Interviewer: A helical methionine, flanked by tyrosine and isoleucine, marks this site on D-glycero-alpha-D-manno-heptose 1-phosphate guanylyltransferase from Alphaproteobacteria.

The target is: MVEKKKIDAFILAAGLGKRMEHLTDDIPKPLVKVNNKPLIEYSLEHLINFGIDNLVINLHYKSKQLKSYLNMRSKILKKPVIKFSLEDEKLLDTGGGIAKGLKLISSNPFFILNSDTIRVDRKINVMNKMIEQWDPKLMDFLLLLFPLEKAKYYSSTGDFLIDQYNCVTRAKSNSSVQYIYTGLCLSSISNFEGLSGKTFSINKLWDESIKKKKLHGLIYSGDWLHVGTPEELIYAEKNLKK

The starting 76-residue minibinder is: MDEMEKELREALKEIKKKLKENGGDQLEIPYKLKNGIEFNLHAFRVNKDKFALYLTIKSEEDAEEVYEKLSKFLDE

Predicted complex (target, then binder):
């Protein structure tokens, strides 16, 4: 919808991609080629399709290739406008990284994306559905979740359960129906205020929100692909061509 | 004057020529510059009219330099 409120996004790209083995010897993980283009371009296309104008990307201090690529890309494609949150030697983890870069976000709520996942929507960009479901009176975060049973070649287990009210809790190993965080969520700015300079996982904030019944979820009906290992890369390339 | 810039300008001409000859959506060409910098130059289509470029190169400092110099030629 052309008249939507401007919503900012934050891509988490400070990871080193060690599980990709030899595939990241010469290239940072967000630039690993998937069907003729860099992995991060799938996230960028999704954001452009939704209408994101302003994007923050956190970068490890050794990620000069990714920064240089994105700067050169910005001369070719003017949207989104990309701002960098440069992290030094100290690892901040996902939550700490967002808290450090929060000053570059000017919308509330804002989207948070992992850099190693691909989402293929059916008819409507799922980010529109997430905005429609967002209610700051009910939730601190809205996670986009994918059924574990549909995640072929995914190398991990599902982390979450969701109830009839869309409240999210942690799955146990013997839970019958488990969900994976797809790497896309909405968040209030307030979740990270005052936390700049701290090292912590976003999971810490999600666990606090679970205790308050303010971690909500939306089950994704599109195709979701995780690209974290060479095997997952092979699977993703097969399924994107179809 | 700048030998590296001359080599990179020739690399850009080569990849543009090969993309037109092959009619494809992507291409990857290895390069070794006289100053010892080695990289692969990748091109992929971003829309009907445009290609984007990226590098695979081990040195982050070399990557930054090559990207900066290549960017000068993209507006030609």
């Amino acid at each position: 919808m052309v008249e939507k409120k401007k919503i900012d996004a934050f891509i988490l790209a400070a990871g080193l991609g060690k599980r990709m083995e030899h595939l990241t010897d010469d290239i940072p993980k967000p630039l690993v080629k998937v069907n003729n283009k860099p992995l991060i371009e799938y996230s960028l296309e999704h954001l452009i399709n939704f209408g994101i104008d302003n994007l923050v990307i956190n970068l490890h201090y050794k990620s000069k290739q990714l920064k240089s690529y994105l700067n050169m890309r910005s001369k070719i494609l003017k949207k989104p406008v990309i701002k960098f949150s440069l992290e030094d030697e100290k690892l901040l983890d996902t939550g700490g990284g967002i808290a450090k870069g929060l000053k570059l976000i000017s919308s509330n709520p804002f989207f948070i994306l992992n850099s190693d996942t691909i989402r293929v929507d059916r008819k409507i960009n799922v980010m529109n559905k997430m905005i429609e479901q967002w209610d700051p009176k009910l939730m601190d975060f809205l996670l986009l979740l994918f059924p574990l049973e549909k995640a072929k070649y995914y190398s991990s287990t599902g982390d979450f359960l969701i109830d009839q009210y869309n409240c999210v809790t942690r799955a146990k190993s013997n839970s019958s129906v488990q969900y994976i965080y797809t790497g896309l969520c909405l968040s209030s700015i307030s979740n990270f205020e005052g936390l700049s300079g701290k090292t912590f996982s976003i999971n810490k904030l999600w666990d606090e929100s679970i205790k308050k019944k303010k971690l909500h979820g939306l089950i994704y009906s599109g195709d979701w692909l995780h690209v974290g290992t060479p095997e997952e890369l092979i699977y993703a390339e097969k399924n994107l061509k179809k | 004057m700048d030998e590296m810039e001359k080599e990179l300008r020739e690399a850009l001409k080569e990849i543009k020529k090969k993309l037109k000859e092959n009619g494809g959506d992507q291409l990857e060409i290895p390069y070794k510059l006289k100053n010892g910098i080695e990289f692969n130059l990748h091109a992929f289509r971003v829309n009907k009219d445009k290609f984007a470029l990226y590098l695979t190169i081990k040195s982050e400092e070399d990557a930054e330099e090559v990207y900066e110099k290549l960017s000068k030629f993209l507006d030609e």

How are edits to the binder judged?

Designer: Each edit's effect is inferred from a modelled interface, so structures and outcomes alike are computed, not measured.

Interviewer: Leu53, on the binder's third strand, grazes target Tyr69 and Met72. Is Leu53Gly predicted to bind better, worse or the same?

Designer: Far better, and it becomes the current lead. Glycine grazes the same pair plus target Ile76. Shedding bulk may let neighbouring side chains settle.

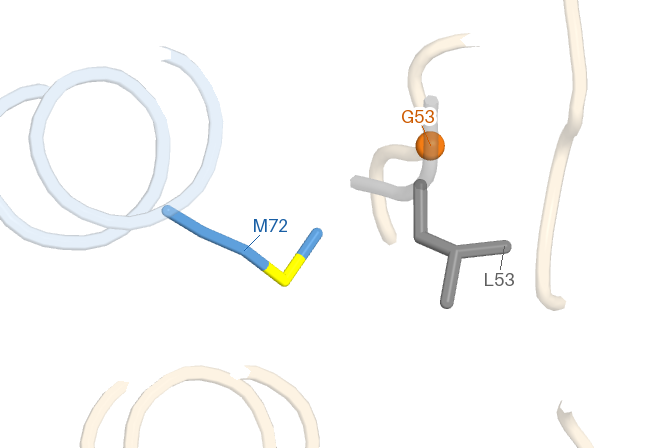
Leu53Gly beside target Met72, with the old side chain gray, the new orange and target residues blue. Here and below, any dashes link polar atoms that lie close in one sampled model; the text goes by what most predictions agree on, which may be fewer bonds.

Interviewer: On the first strand, Gln26 hydrogen-bonds to target Asn36, while Leu27 makes no lasting contact. Does Gln26Glu+Leu27Ala make a better or worse predicted binder?

Designer: A better one, so both edits carry forward. Glu26 stays against Asn36 and forms a salt bridge with target Lys33, while binder Glu60 gains hydrogen bonds. The charge pairing may help, but this design cannot separate the edits.

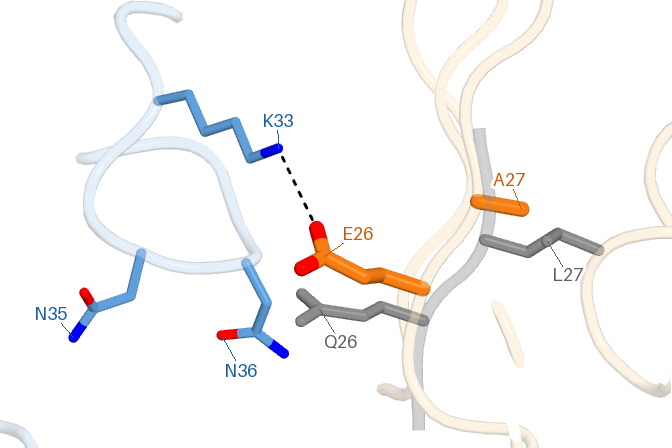
Gln26Glu+Leu27Ala with target Lys33, Asn35 and Asn36.

Interviewer: Would Glu26Tyr, replacing that salt-bridging residue, bind less well than the current lead?

Designer: Yes, less well, by prediction. Tyrosine rests against target Lys33 and Asn36, but that apparently cannot replace the charge pairing.

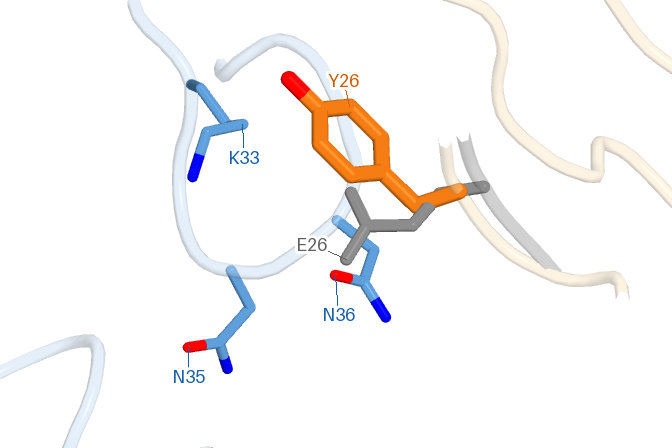
Glu26Tyr with target Lys33, Asn35 and Asn36.

Interviewer: Would Glu26Gln, restoring the original residue beside target Lys33, be expected to raise or lower binding?

Designer: Lower it, most likely. Glutamine has a similar shape but offers Lys33 only a hydrogen bond. With binder Ala27 still present, this suggests the charge at 26 itself helps.

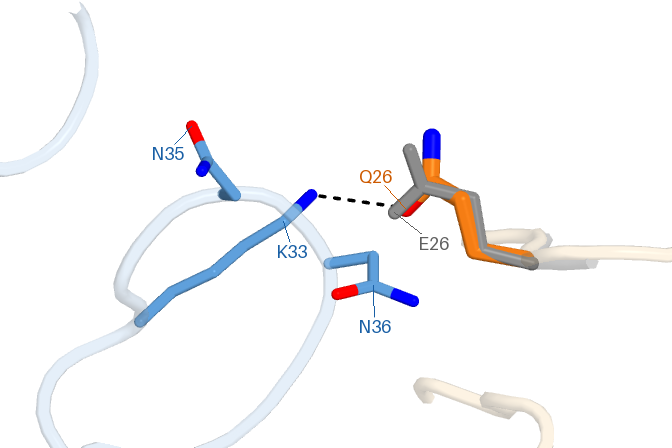
Glu26Gln with target Lys33, Asn35 and Asn36.

Interviewer: Glu60, on the binder's second helix, hydrogen-bonds to the target backbone from Ser63 to Gln65. Up, down or flat: predicted binding after Glu60Trp?

Designer: Sharply down, with no reliable placement of the binder. A carboxylate suits the exposed backbone amides where a helix begins, a role bulky tryptophan probably cannot fill.

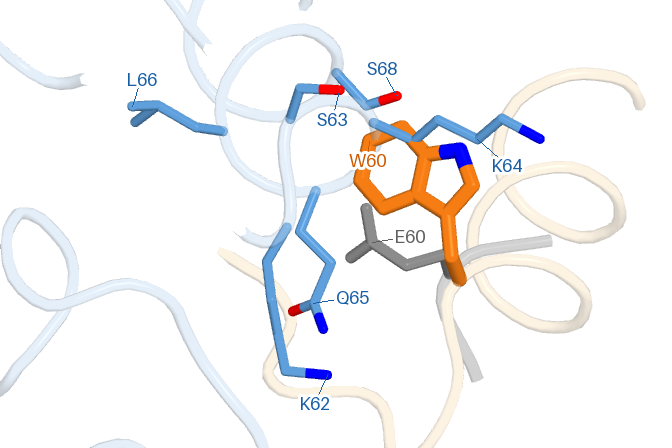
Glu60Trp overlaid on the earlier pose, near target Lys62 through Leu66.

Interviewer: Binder loop residue Ile57 hydrogen-bonds through its backbone to target Gln65. Does Ile57Ala undermine the current lead?

Designer: Yes, severely in the prediction, and the binding arrangement becomes uncertain. Alanine has the same backbone, so that contact doesn't explain it. Perhaps isoleucine braces the loop.

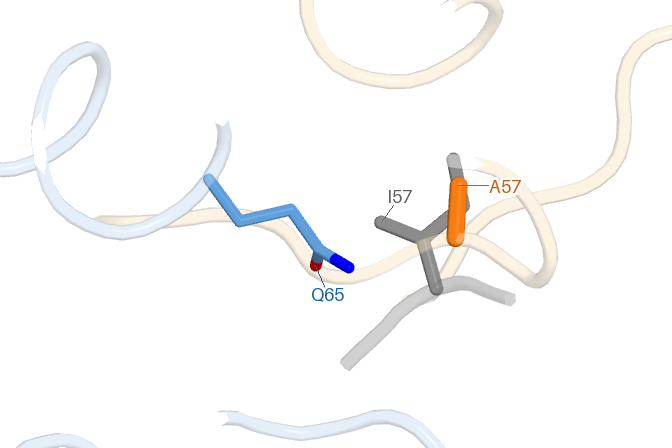
Ile57Ala with target Gln65.

Interviewer: Binder Lys50 lies against target Ile76 and hydrogen-bonds to its backbone; binder Glu64 skims target Lys64 and Ser68. Is Lys50Leu+Glu64Ser better, worse or the same?

Designer: Far worse for predicted binding, with no dependable complex. Leucine's side chain cannot donate a hydrogen bond, but either edit could be responsible.

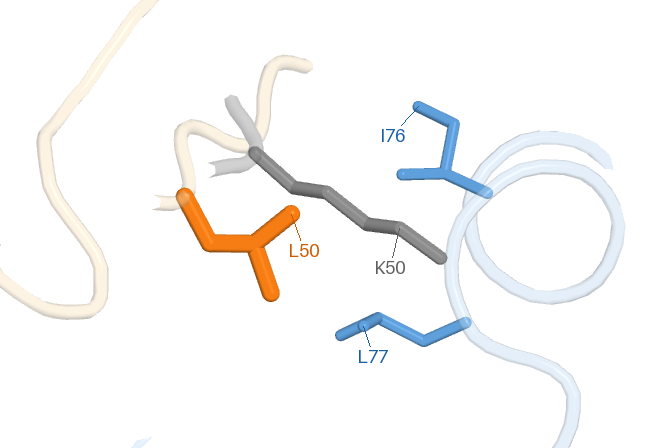
Lys50Leu overlaid on the earlier pose, near target Ile76 and Leu77.

Interviewer: Does Glu64Thr alone, at that light contact with target Lys64 and Ser68, make a better or worse binder?

Designer: A much worse one, as modelled. Threonine still skims both, but binder Glu60 loses some contacts, and binder Glu28 replaces Glu26 at target Lys33. The binder may shift subtly.

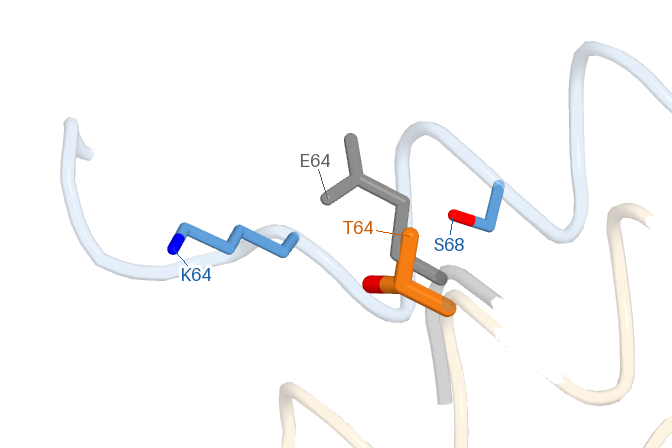
Glu64Thr with target Lys64 and Ser68.

Interviewer: Would Glu64Leu, at the same spot, bind less well?

Designer: Yes, far less well by prediction, and its placement is unresolved. Leucine suits helices, so helix preference alone cannot explain both results. Glutamate's charge near target Lys64 may matter.

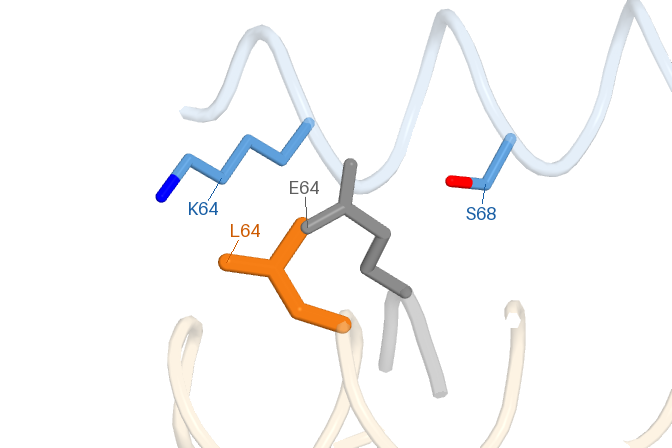
Glu64Leu overlaid on the earlier pose, near target Lys64 and Ser68.

Interviewer: Lys58, in the binder's loop, rests against target Asp26. Should we expect Lys58Arg to raise or lower binding?

Designer: Lower it, most likely. Arginine keeps the contact and adds a salt bridge to Asp26, so the contacts don't explain the decline.

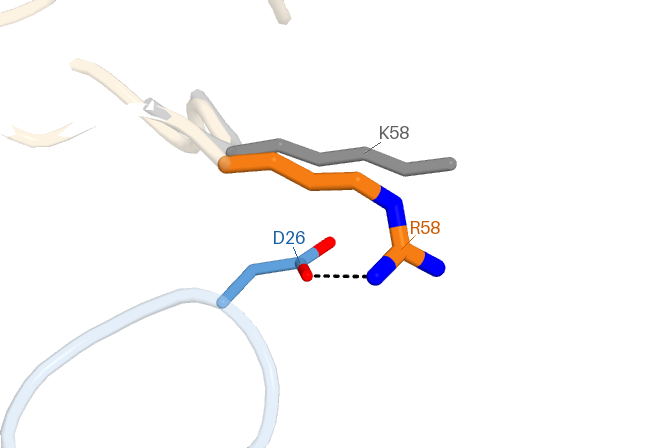
Lys58Arg with target Asp26.

Interviewer: Tyr67, on the binder's second helix, covers target Ser68, Tyr69 and Met72. Up, down or flat after Tyr67Arg?

Designer: Predicted binding is steeply down, with no trustworthy pose. This largely nonpolar patch probably suits an aromatic ring better than a flexible, charged chain.

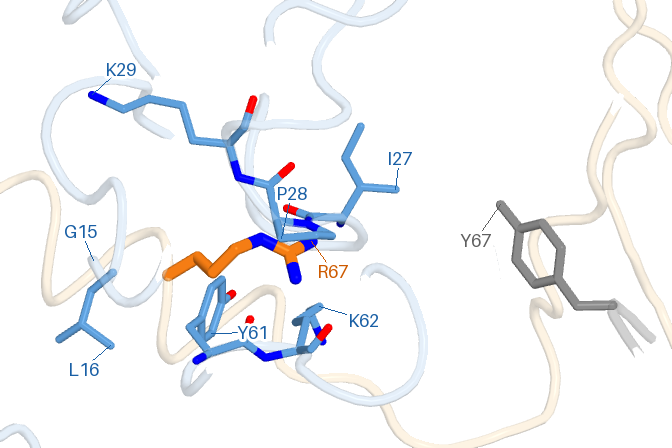
Tyr67Arg overlaid on the earlier pose, with target residues including Ile27, Pro28 and Tyr61.

Interviewer: Binder Gly53 lightly touches target Tyr69 and Met72. Does Gly53Ala undermine what the current lead does well?

Designer: No, it builds on it, improving predicted binding and becoming the current lead. Alanine touches both just as lightly, while binder Tyr54 replaces Thr56 against target Ile27. A methyl group may steady the strand without leucine's bulk.

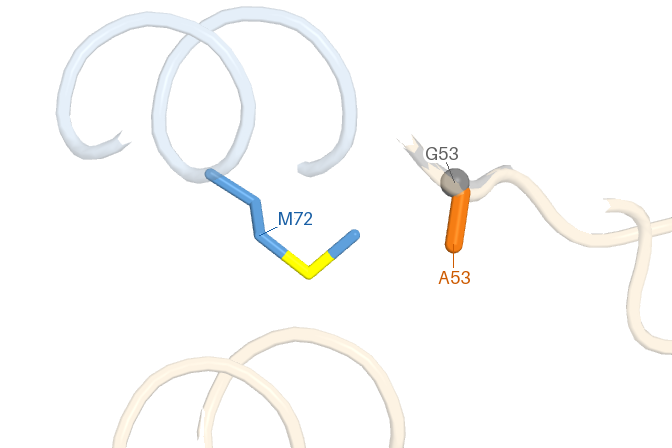
Gly53Ala with target Met72.

Interviewer: Binder Glu61 forms a salt bridge with target Lys64. Is Glu61Tyr predicted to be better, worse or the same?

Designer: Worse. Tyrosine only brushes the lysine, and the missing charge pair is the likely cost.

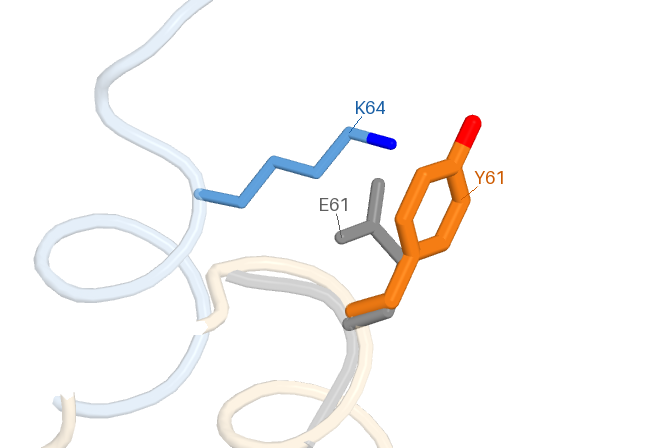
Glu61Tyr with target Lys64.

Interviewer: Glu65, on the same binder helix, has no persistent target contact. Does Glu65Lys make a better or worse binder?

Designer: A far worse predicted binder, with no clear docking position. Direct contacts offer no explanation; reversing the charge might disturb the binder's fold or repel the target's lysines.

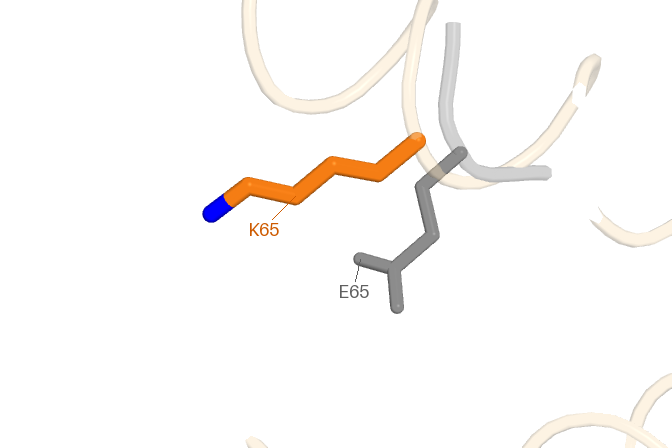
Glu65Lys, with no target residue close enough to draw.

Interviewer: Binder Glu26 pairs with target Lys33, and Phe44, on the binder's second strand, lies across target Lys37, Pro38 and Glu41. Would Glu26Ala+Phe44His bind less well?

Designer: Yes, far less well in the model. Alanine makes no stable contact, and histidine keeps only Lys37. Lost charge pairing and reduced packing could both contribute, in unknown shares.

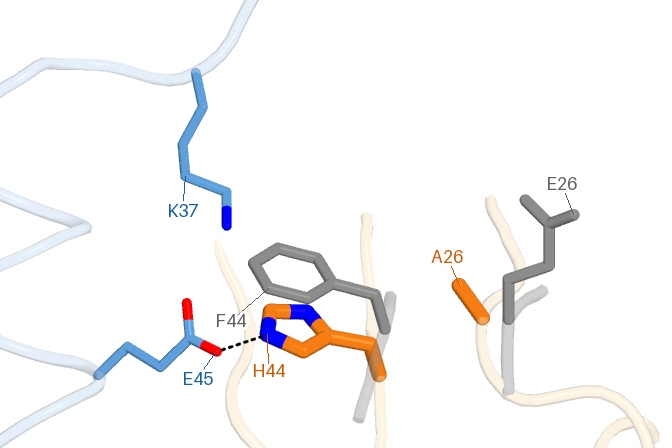
Glu26Ala+Phe44His near target Lys37 and Glu45, with the old binder overlaid on the new pose.

Interviewer: Would Lys50Tyr, replacing the lysine that bonds to target Ile76's backbone, be expected to raise or lower binding?

Designer: Lower it greatly. Tyrosine lies against target Ile76 and Leu77, but the backbone bond disappears, as does a bond from binder Glu60 to target Gln65. Extra packing seems a poor substitute.

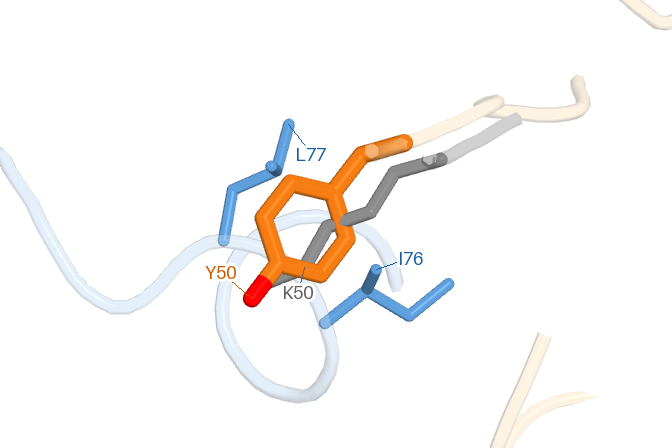
Lys50Tyr with target Ile76 and Leu77.

Interviewer: Which design is best overall?

Designer: Gln26Glu+Leu27Ala+Leu53Ala, which has a confidently modelled interface and is predicted to bind far better than the start.

Its sequence is: MDEMEKELREALKEIKKKLKENGGDEAEIPYKLKNGIEFNLHAFRVNKDKFAAYLTIKSEEDAEEVYEKLSKFLDE

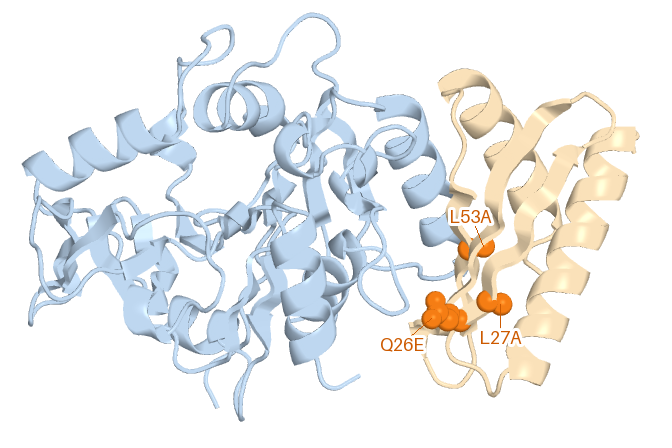
The final complex, with the target pale blue, the binder pale orange and side chains changed from the start as orange spheres.

Interviewer: So what does this target want from a binder?

Designer: The predictions favor acidic residues around an aromatic centre. Binder Glu26 and Glu61 pair with target Lys33 and Lys64, while binder Glu60 and Lys50 hydrogen-bond to the target backbone. Binder Tyr67 covers the target's Met72 patch. Binder Phe44 and Tyr54 meet target Pro38, though neither is edited alone.

Behind those contacts, the predictions favor a small residue at binder position 53, with alanine the best tried, and keeping Ile57, Lys58, Glu64 and Glu65. They argue against trading polar anchors for bulky rings, putting charge in place of Tyr67, or assuming that a residue with little target contact is free to change.